Substitutions in a nanobody against the Clp protease subunit ClpP

The surface this nanobody covered was a patch of helices, loops and short stretches of strand on the ATP-dependent Clp protease proteolytic subunit (ClpP) from Enterobacterales. The structures were computational predictions, and every outcome was calculated from their interfaces rather than measured.

Target sequence: MQHTINFSAAINQSTVNGLISNCLSAINQGASELVIHMSSPGGDLVSGFTAYHFLKSLPVQVHTHNLSNVESVANIIFLAGSKRTGTTGCRFLFHPFHWGLMGTSVDHTRVSEWSASLDNDLERYIDILESETDGLKSREDWKKIISSATIATATTAVEWGLMSAAENAKMPLAPGTYWGIMG

Starting nanobody: QVQLQESGGGLVQAGGSLRLSCTTSGFTGSINSMSWFRQAPGEEREFVGAIMLGVDMIYYADSVKGRFTISRDNAKNTFYLQMNSLKTEDTAVYYCAAFLRGGRFEPLKSYWGQGTQVTVSS

This is the structural model for those sequences.
Amino acid sequence: MQHTINFSAAINQSTVNGLISNCLSAINQGASELVIHMSSPGGDLVSGFTAYHFLKSLPVQVHTHNLSNVESVANIIFLAGSKRTGTTGCRFLFHPFHWGLMGTSVDHTRVSEWSASLDNDLERYIDILESETDGLKSREDWKKIISSATIATATTAVEWGLMSAAENAKMPLAPGTYWGIMG
Amino acid sequence: QVQLQESGGGLVQAGGSLRLSCTTSGFTGSINSMSWFRQAPGEEREFVGAIMLGVDMIYYADSVKGRFTISRDNAKNTFYLQMNSLKTEDTAVYYCAAFLRGGRFEPLKSYWGQGTQVTVSS
Repeated sequence: MQHTINFSAAINQSTVNGLISNCLSAINQGASELVIHMSSPGGDLVSGFTAYHFLKSLPVQVHTHNLSNVESVANIIFLAGSKRTGTTGCRFLFHPFHWGLMGTSVDHTRVSEWSASLDNDLERYIDILESETDGLKSREDWKKIISSATIATATTAVEWGLMSAAENAKMPLAPGTYWGIMG
Repeated sequence: QVQLQESGGGLVQAGGSLRLSCTTSGFTGSINSMSWFRQAPGEEREFVGAIMLGVDMIYYADSVKGRFTISRDNAKNTFYLQMNSLKTEDTAVYYCAAFLRGGRFEPLKSYWGQGTQVTVSS
């Protein structure tokens, strides 16, 4: 039984908890495959890593499908699918990681801690990219792609191993097999 | 050779308890999740619960939540289902299953035990 989950949202703790809840509810209703339709501007890296590892651990087939744009952190959630596709017009956007500095002052130790955390997050992100694309691109290639704010077309995404094919999304016909994330 | 072996099934009175075990052997890759399923005669297979090993998260079907507990013993490669407050509706063949992710674009691999009968009498 195939269930479809729409994830058209920014990535944060609330939207990832919604994704998790819908996946588990669909499994409880007998889903043996989850198709996750994605469109996301990215968001919180920690929530993104959580979603990635959660999807990788599910006891069902996971198919991620890029409906339009999958950006930044959303790329790693998309990569959790063992089957990966997108529309012919879909795009994958890579760009540098950054933090917004809150408040008006920070000390040197705080800045150093944040820089080390960001470097660690970048390495984790690239680990996933390299692993999920079977090393078709080197780590240095990924660093350049990220630093250059690169947009991959559907054709490029297939060439890079991000997805297997471009195809139109299929909406489920059976009642109660569609789940949405509000956000 | 990959093998899953269930044990611990049997006859038990309603309100009683029973503990199922699932021993795994022969796996060459990391198991991503372990699950319990059950099937009553003439019914479709029903999800009971799972442990998602990558995130160390346990999830239960609504029909068994609060009565059943999943646990594991890594030293013995054994996955458990503790069933408490058993009801006649829990009568079924119980299966354990292991799920492994393959390489890029490969289907999820699943391995199933032969099942163990649980019968709950009134």

Numbering runs sequentially along each chain and follows no antibody scheme.

Round 1 made Val55Thr in the binder's CDR2, where valine had rested against target His53. The variant was predicted to fall far short of the starting design. It could not be placed reliably on the target. Threonine is nearly valine's shape, so trading a methyl for a hydroxyl was the likely problem.

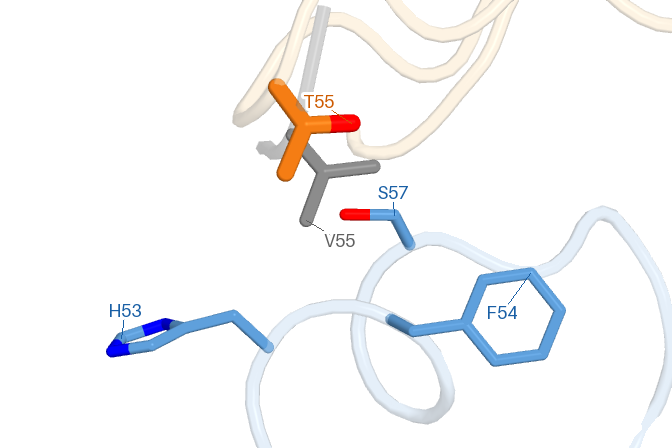
Val55Thr overlaid on the earlier pose, with the old side chain gray, the new one orange, and target His53, Phe54 and Ser57 blue. Here and below, any dashes link polar atoms that lie close in one sampled model; the description keeps to bonds found in a majority of the models.

Round 2 tried Val55Met at the same contact with target His53. According to the structural model, binding decreased sharply. Again no dependable complex emerged. Methionine is nonpolar but long and flexible, which suggested that shape mattered here too.

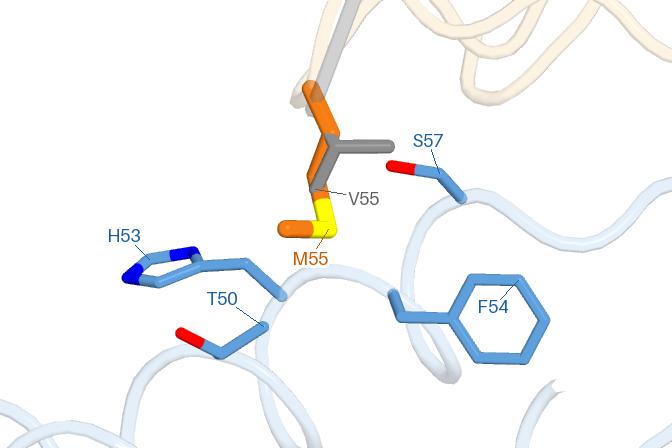
Val55Met overlaid on the earlier pose, near target Thr50, His53, Phe54 and Ser57.

Round 3 made Asn32Gln in CDR1, where asparagine had hydrogen-bonded to the backbone of target Lys56. This one was worth a look because it hardly moved predicted binding. Gln32 only grazed target Lys56 and Ser57. Binder Arg101 also lost its bonds to the target backbone at Leu58 and Val60, gained one to target Ser82, and approached the target's like-charged Lys56. The asparagine's bond seemed dispensable, but the substitution was not kept.

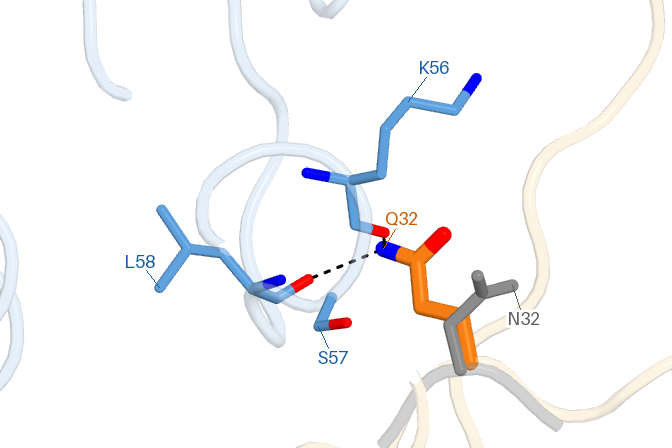
Asn32Gln beside target Lys56, Ser57 and Leu58.

Round 4 put Ser35Trp into CDR1, where serine had just brushed target Pro59. All told, the variant was expected to bind much more weakly. Its position on the target was uncertain, plausibly because there was no room for an indole ring.

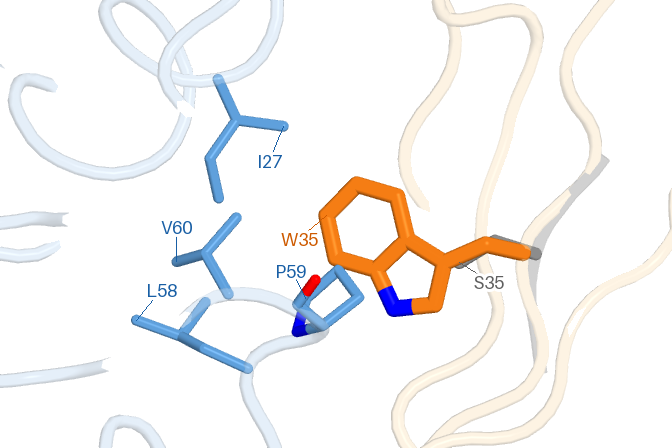
Ser35Trp overlaid on the earlier pose, near target Ile27, Leu58, Pro59 and Val60.

Round 5 made Arg101Trp in CDR3. The arginine had lain against target Lys56 and hydrogen-bonded to the target backbone at Leu55, Lys56, Leu58 and Val60. With tryptophan, computed binding came out far weaker than for the running best. No convincing pose was found. Arginine suits the free carbonyls at a helix end, and tryptophan probably could not reproduce that network.

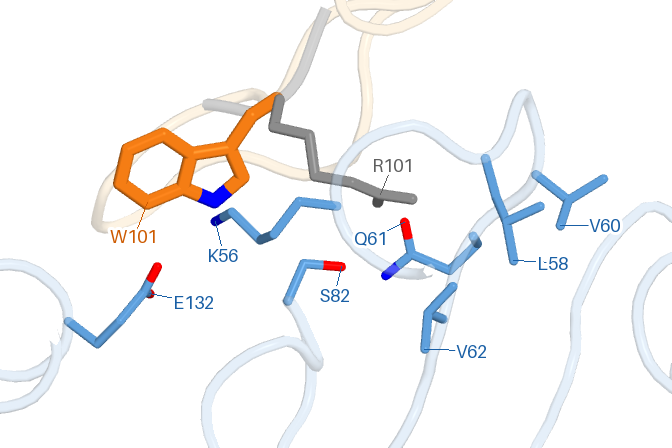
Arg101Trp overlaid on the earlier pose, near target Lys56, Leu58, Val60 and Ser82.

Round 6 tried Gly54Leu in CDR2, where the glycine backbone had hydrogen-bonded to target Ser57. On assessment, the variant was predicted to outperform the running best, and it took over that role. Leu54 kept the bond and added packing against target Lys56 and Ser57, likely covering surface that glycine had left open.

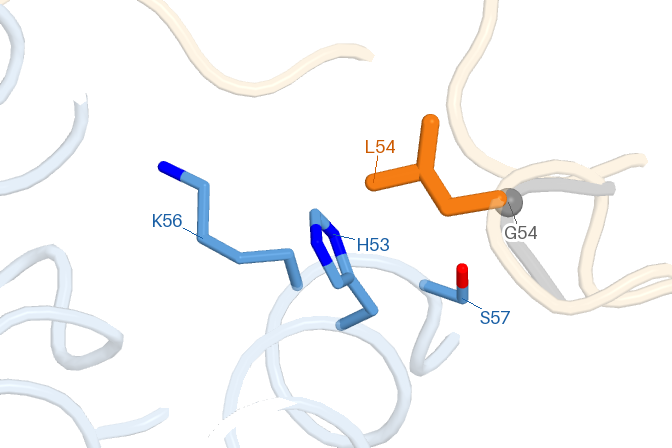
Gly54Leu beside target His53, Lys56 and Ser57.

Round 7, now on the Leu54 design, made Phe99Leu in CDR3, where the ring had sat against target Pro59. The model indicated a large decrease in binding. It gave no trustworthy placement. Aromatic rings stack well on proline, and leucine may have lacked the necessary flat face.

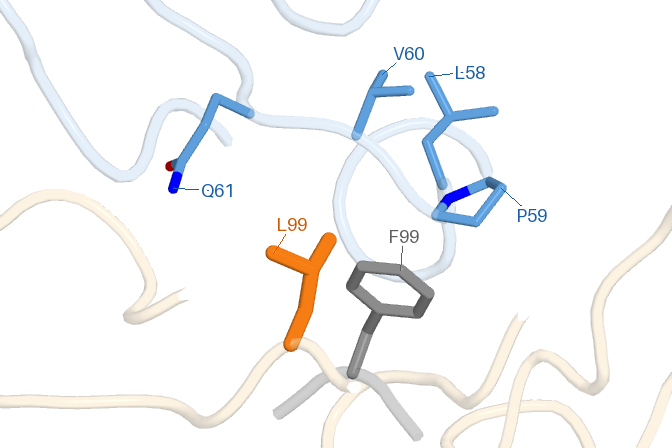
Phe99Leu with target Leu58, Pro59, Val60 and Gln61.

Round 8 made Phe105Ala in CDR3, where phenylalanine had contacted target Arg84, Met163 and Ser164. The substitution was notable for severely impairing predicted binding. Ala105 merely skimmed target Gly81, Ser82, Arg84 and Glu132. Binder Leu54 and Arg104 also lost their packing on target Ser57 and Gly161, respectively, and binder Asp62 lost its backbone hydrogen bond to target Asn28. The ring may therefore have steadied the wider interface.

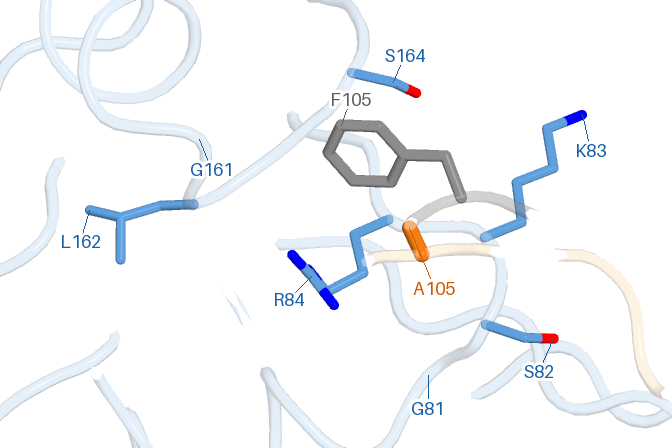
Phe105Ala with target Gly81, Ser82, Arg84 and Ser164.

Round 9 tried Val55Ser, replacing a valine that by then touched both His53 and Phe54 of the target. Overall, the variant was predicted to bind far more weakly. It had no reliable pose. Together with threonine and methionine, serine suggested that this aromatic patch needed a compact, nonpolar partner.

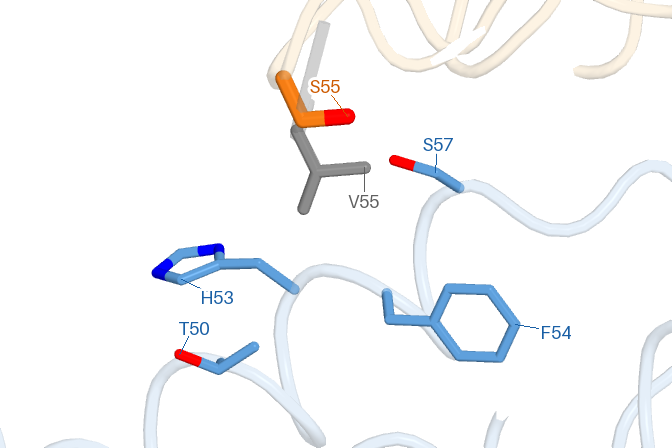
Val55Ser overlaid on the earlier pose, near target Thr50, His53, Phe54 and Ser57.

Round 10 made Phe99Arg at the ring covering target Pro59. Modelled binding came out much weaker than for the running best. The complex was too uncertain to read contacts from, though a flexible, charged side chain was presumably a poor cover for proline.

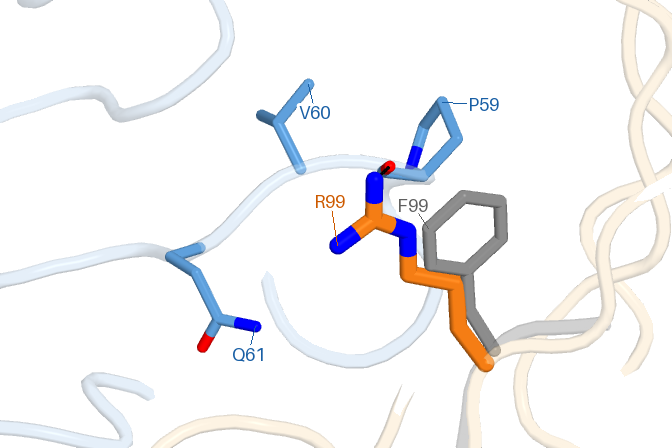
Phe99Arg with target Pro59, Val60 and Gln61.

Round 11 made Asn32Thr, replacing the asparagine bonded to the backbone of target Lys56. The binder outperformed the running best in the prediction, and Thr32 was carried forward. The old bond gave way to one from the threonine's own backbone to target Ser57. A short, branched residue may have settled the loop in a way glutamine had not, but the contacts alone did not explain the gain.

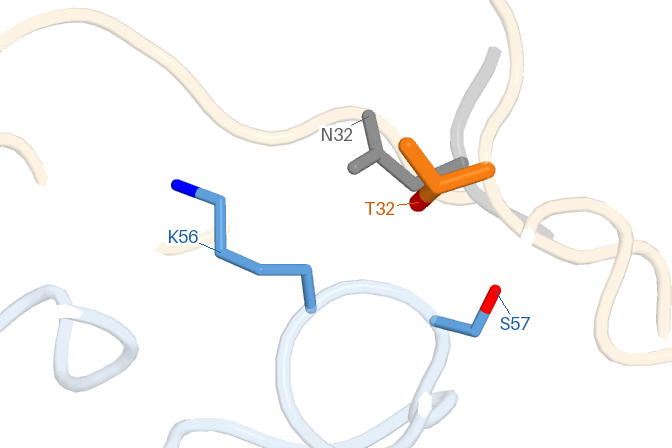
Asn32Thr beside target Lys56 and Ser57.

Round 12 tried Phe99Val, again at the contact with target Pro59. According to the model, binding dropped steeply. No credible pose remained, and valine, smaller than leucine and also without a ring, probably left the proline poorly covered.

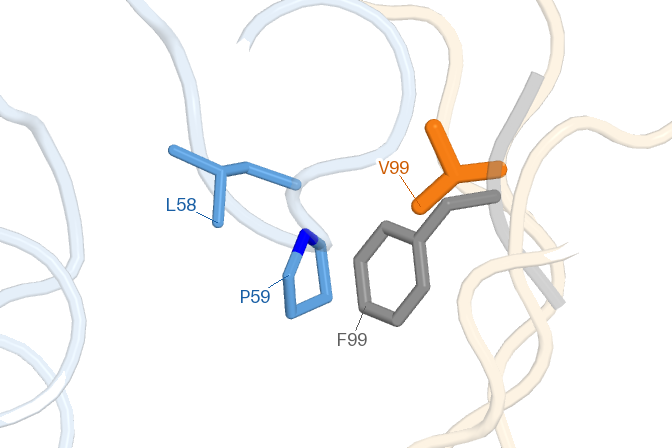
Phe99Val with target Leu58 and Pro59.

Round 13 repeated Phe99Arg over target Pro59, this time with Thr32 in the binder. The repeat deserved a look because it, too, greatly impaired predicted binding. Here the contacts were readable: Arg99 lay against target Leu58 and Pro59 and hydrogen-bonded to the target backbone at Leu55, Lys56 and Leu58. Binder Arg101 already served that stretch, so a second arginine may have crowded it while giving up the aromatic contact.

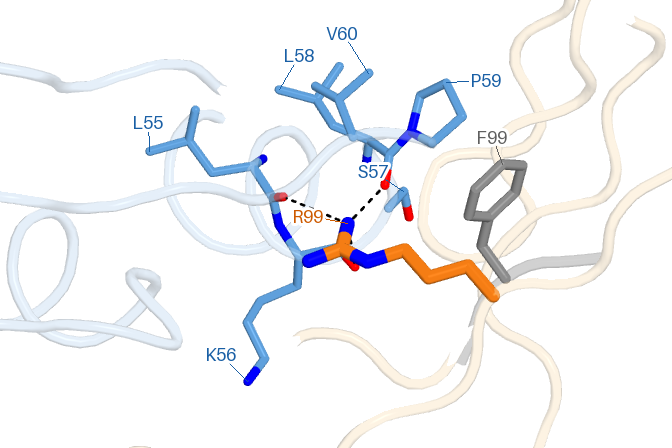
Phe99Arg with the target stretch from Leu55 to Val60.

Round 14 made Met57Gly in CDR2, where methionine had leaned on target Phe54. All told, the variant was expected to bind far more weakly. It could not be positioned with confidence. Glycine probably removed a hydrophobic contact and loosened the backbone as well.

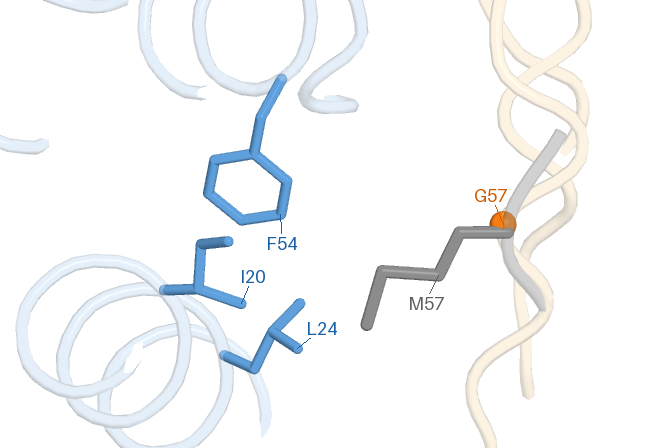
Met57Gly overlaid on the earlier pose, near target Ile20, Leu24 and Phe54.

Round 15 combined Met52Leu in CDR2 with Gly103Arg and Glu106Arg in CDR3. Met52 had touched target Leu24, Ser57 and Pro59 in the starting design and still contacted the first two. Gly103 had no consistent partner, and Glu106 had only grazed target Ser82. With all three substitutions, computed binding came out stronger than for the running best, and all were kept.

Leu52 nestled against target Phe54, Ser57 and Leu58, and Arg103 reached target Ser131. Arg106 formed a salt bridge with target Asp134 and bonded through its backbone to target Ser82. Binder Arg101 added contacts with target Val62 and Ser82, while the backbone of binder Gly102 bonded to target Lys56. Reversing a charge near the aspartate plausibly helped, but no substitution was tested alone, so none could take the credit.

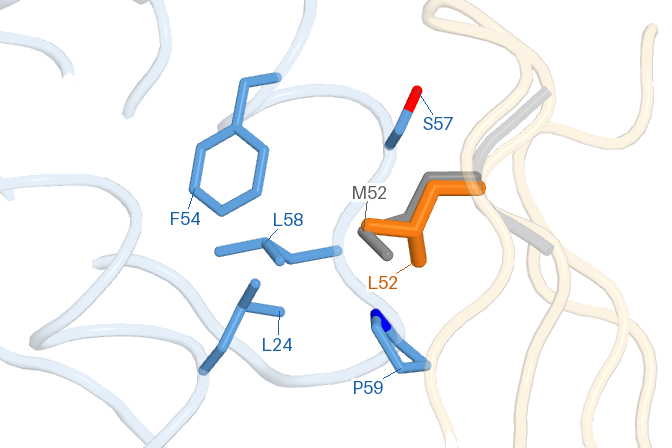
Met52Leu with target Leu24, Phe54, Ser57, Leu58 and Pro59.

Round 16 combined Leu52Asn, Arg101Ser and Arg104Asn. Leu52 had contacted target Phe54, Ser57 and Leu58, and Arg101 had held the target backbone around Lys56. Arg104 had made a salt bridge with target Asp134, rested on target Glu132, and bonded through its backbone to target Arg84 and Glu132. The variant was predicted to underperform the running best by a wide margin. No reliable complex was obtained. Lost packing, hydrogen bonds and positive charge could each have contributed, and their shares could not be separated.

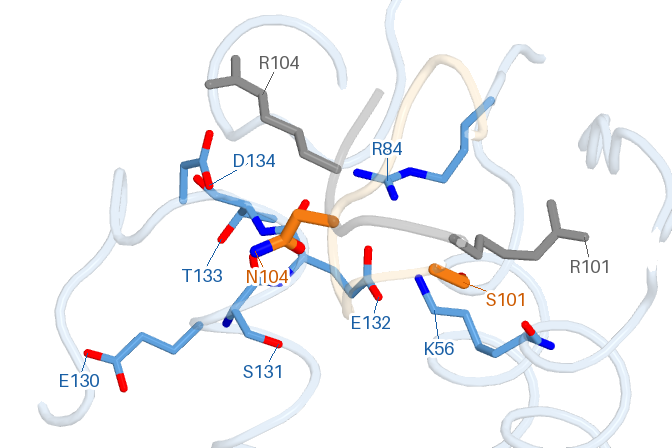
Arg101Ser and Arg104Asn overlaid on the earlier pose, near target Lys56, Arg84, Glu132 and Asp134.

The best design overall came from round 15 and carried Asn32Thr, Met52Leu, Gly54Leu, Gly103Arg and Glu106Arg. Its interface was modelled with confidence, and its predicted binding was far better than the starting nanobody's.

Final sequence: QVQLQESGGGLVQAGGSLRLSCTTSGFTGSITSMSWFRQAPGEEREFVGAILLLVDMIYYADSVKGRFTISRDNAKNTFYLQMNSLKTEDTAVYYCAAFLRGRRFRPLKSYWGQGTQVTVSS

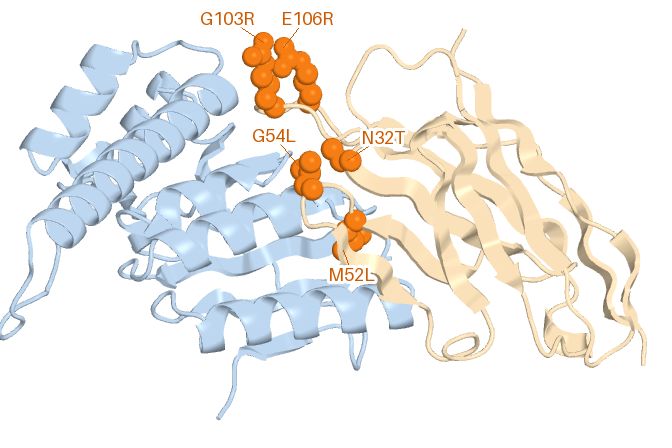
The whole final complex, with the target pale blue, the binder pale orange, and side chains that differ from the start as orange spheres.

For this target, the predictions favored nonpolar CDR2 side chains against the helix bearing His53, Phe54 and Ser57: leucine at binder positions 52 and 54, a compact valine at 55 and methionine at 57. Threonine was preferred at binder position 32. In CDR3 they favored aromatic rings at 99, over target Pro59, and at 105, against target Arg84 and Met163, with arginine at 101 to meet the exposed target backbone. Arginines at 103, 104 and 106 appeared to suit the acidic target stretch from Ser131 to Asp134, though that evidence came only from combined substitutions. The predictions argued against polar or longer residues at binder position 55, tryptophan's bulk at 35, removing the side chain at 57, and replacing Arg101 or either CDR3 phenylalanine, even when the replacement offered new hydrogen bonds.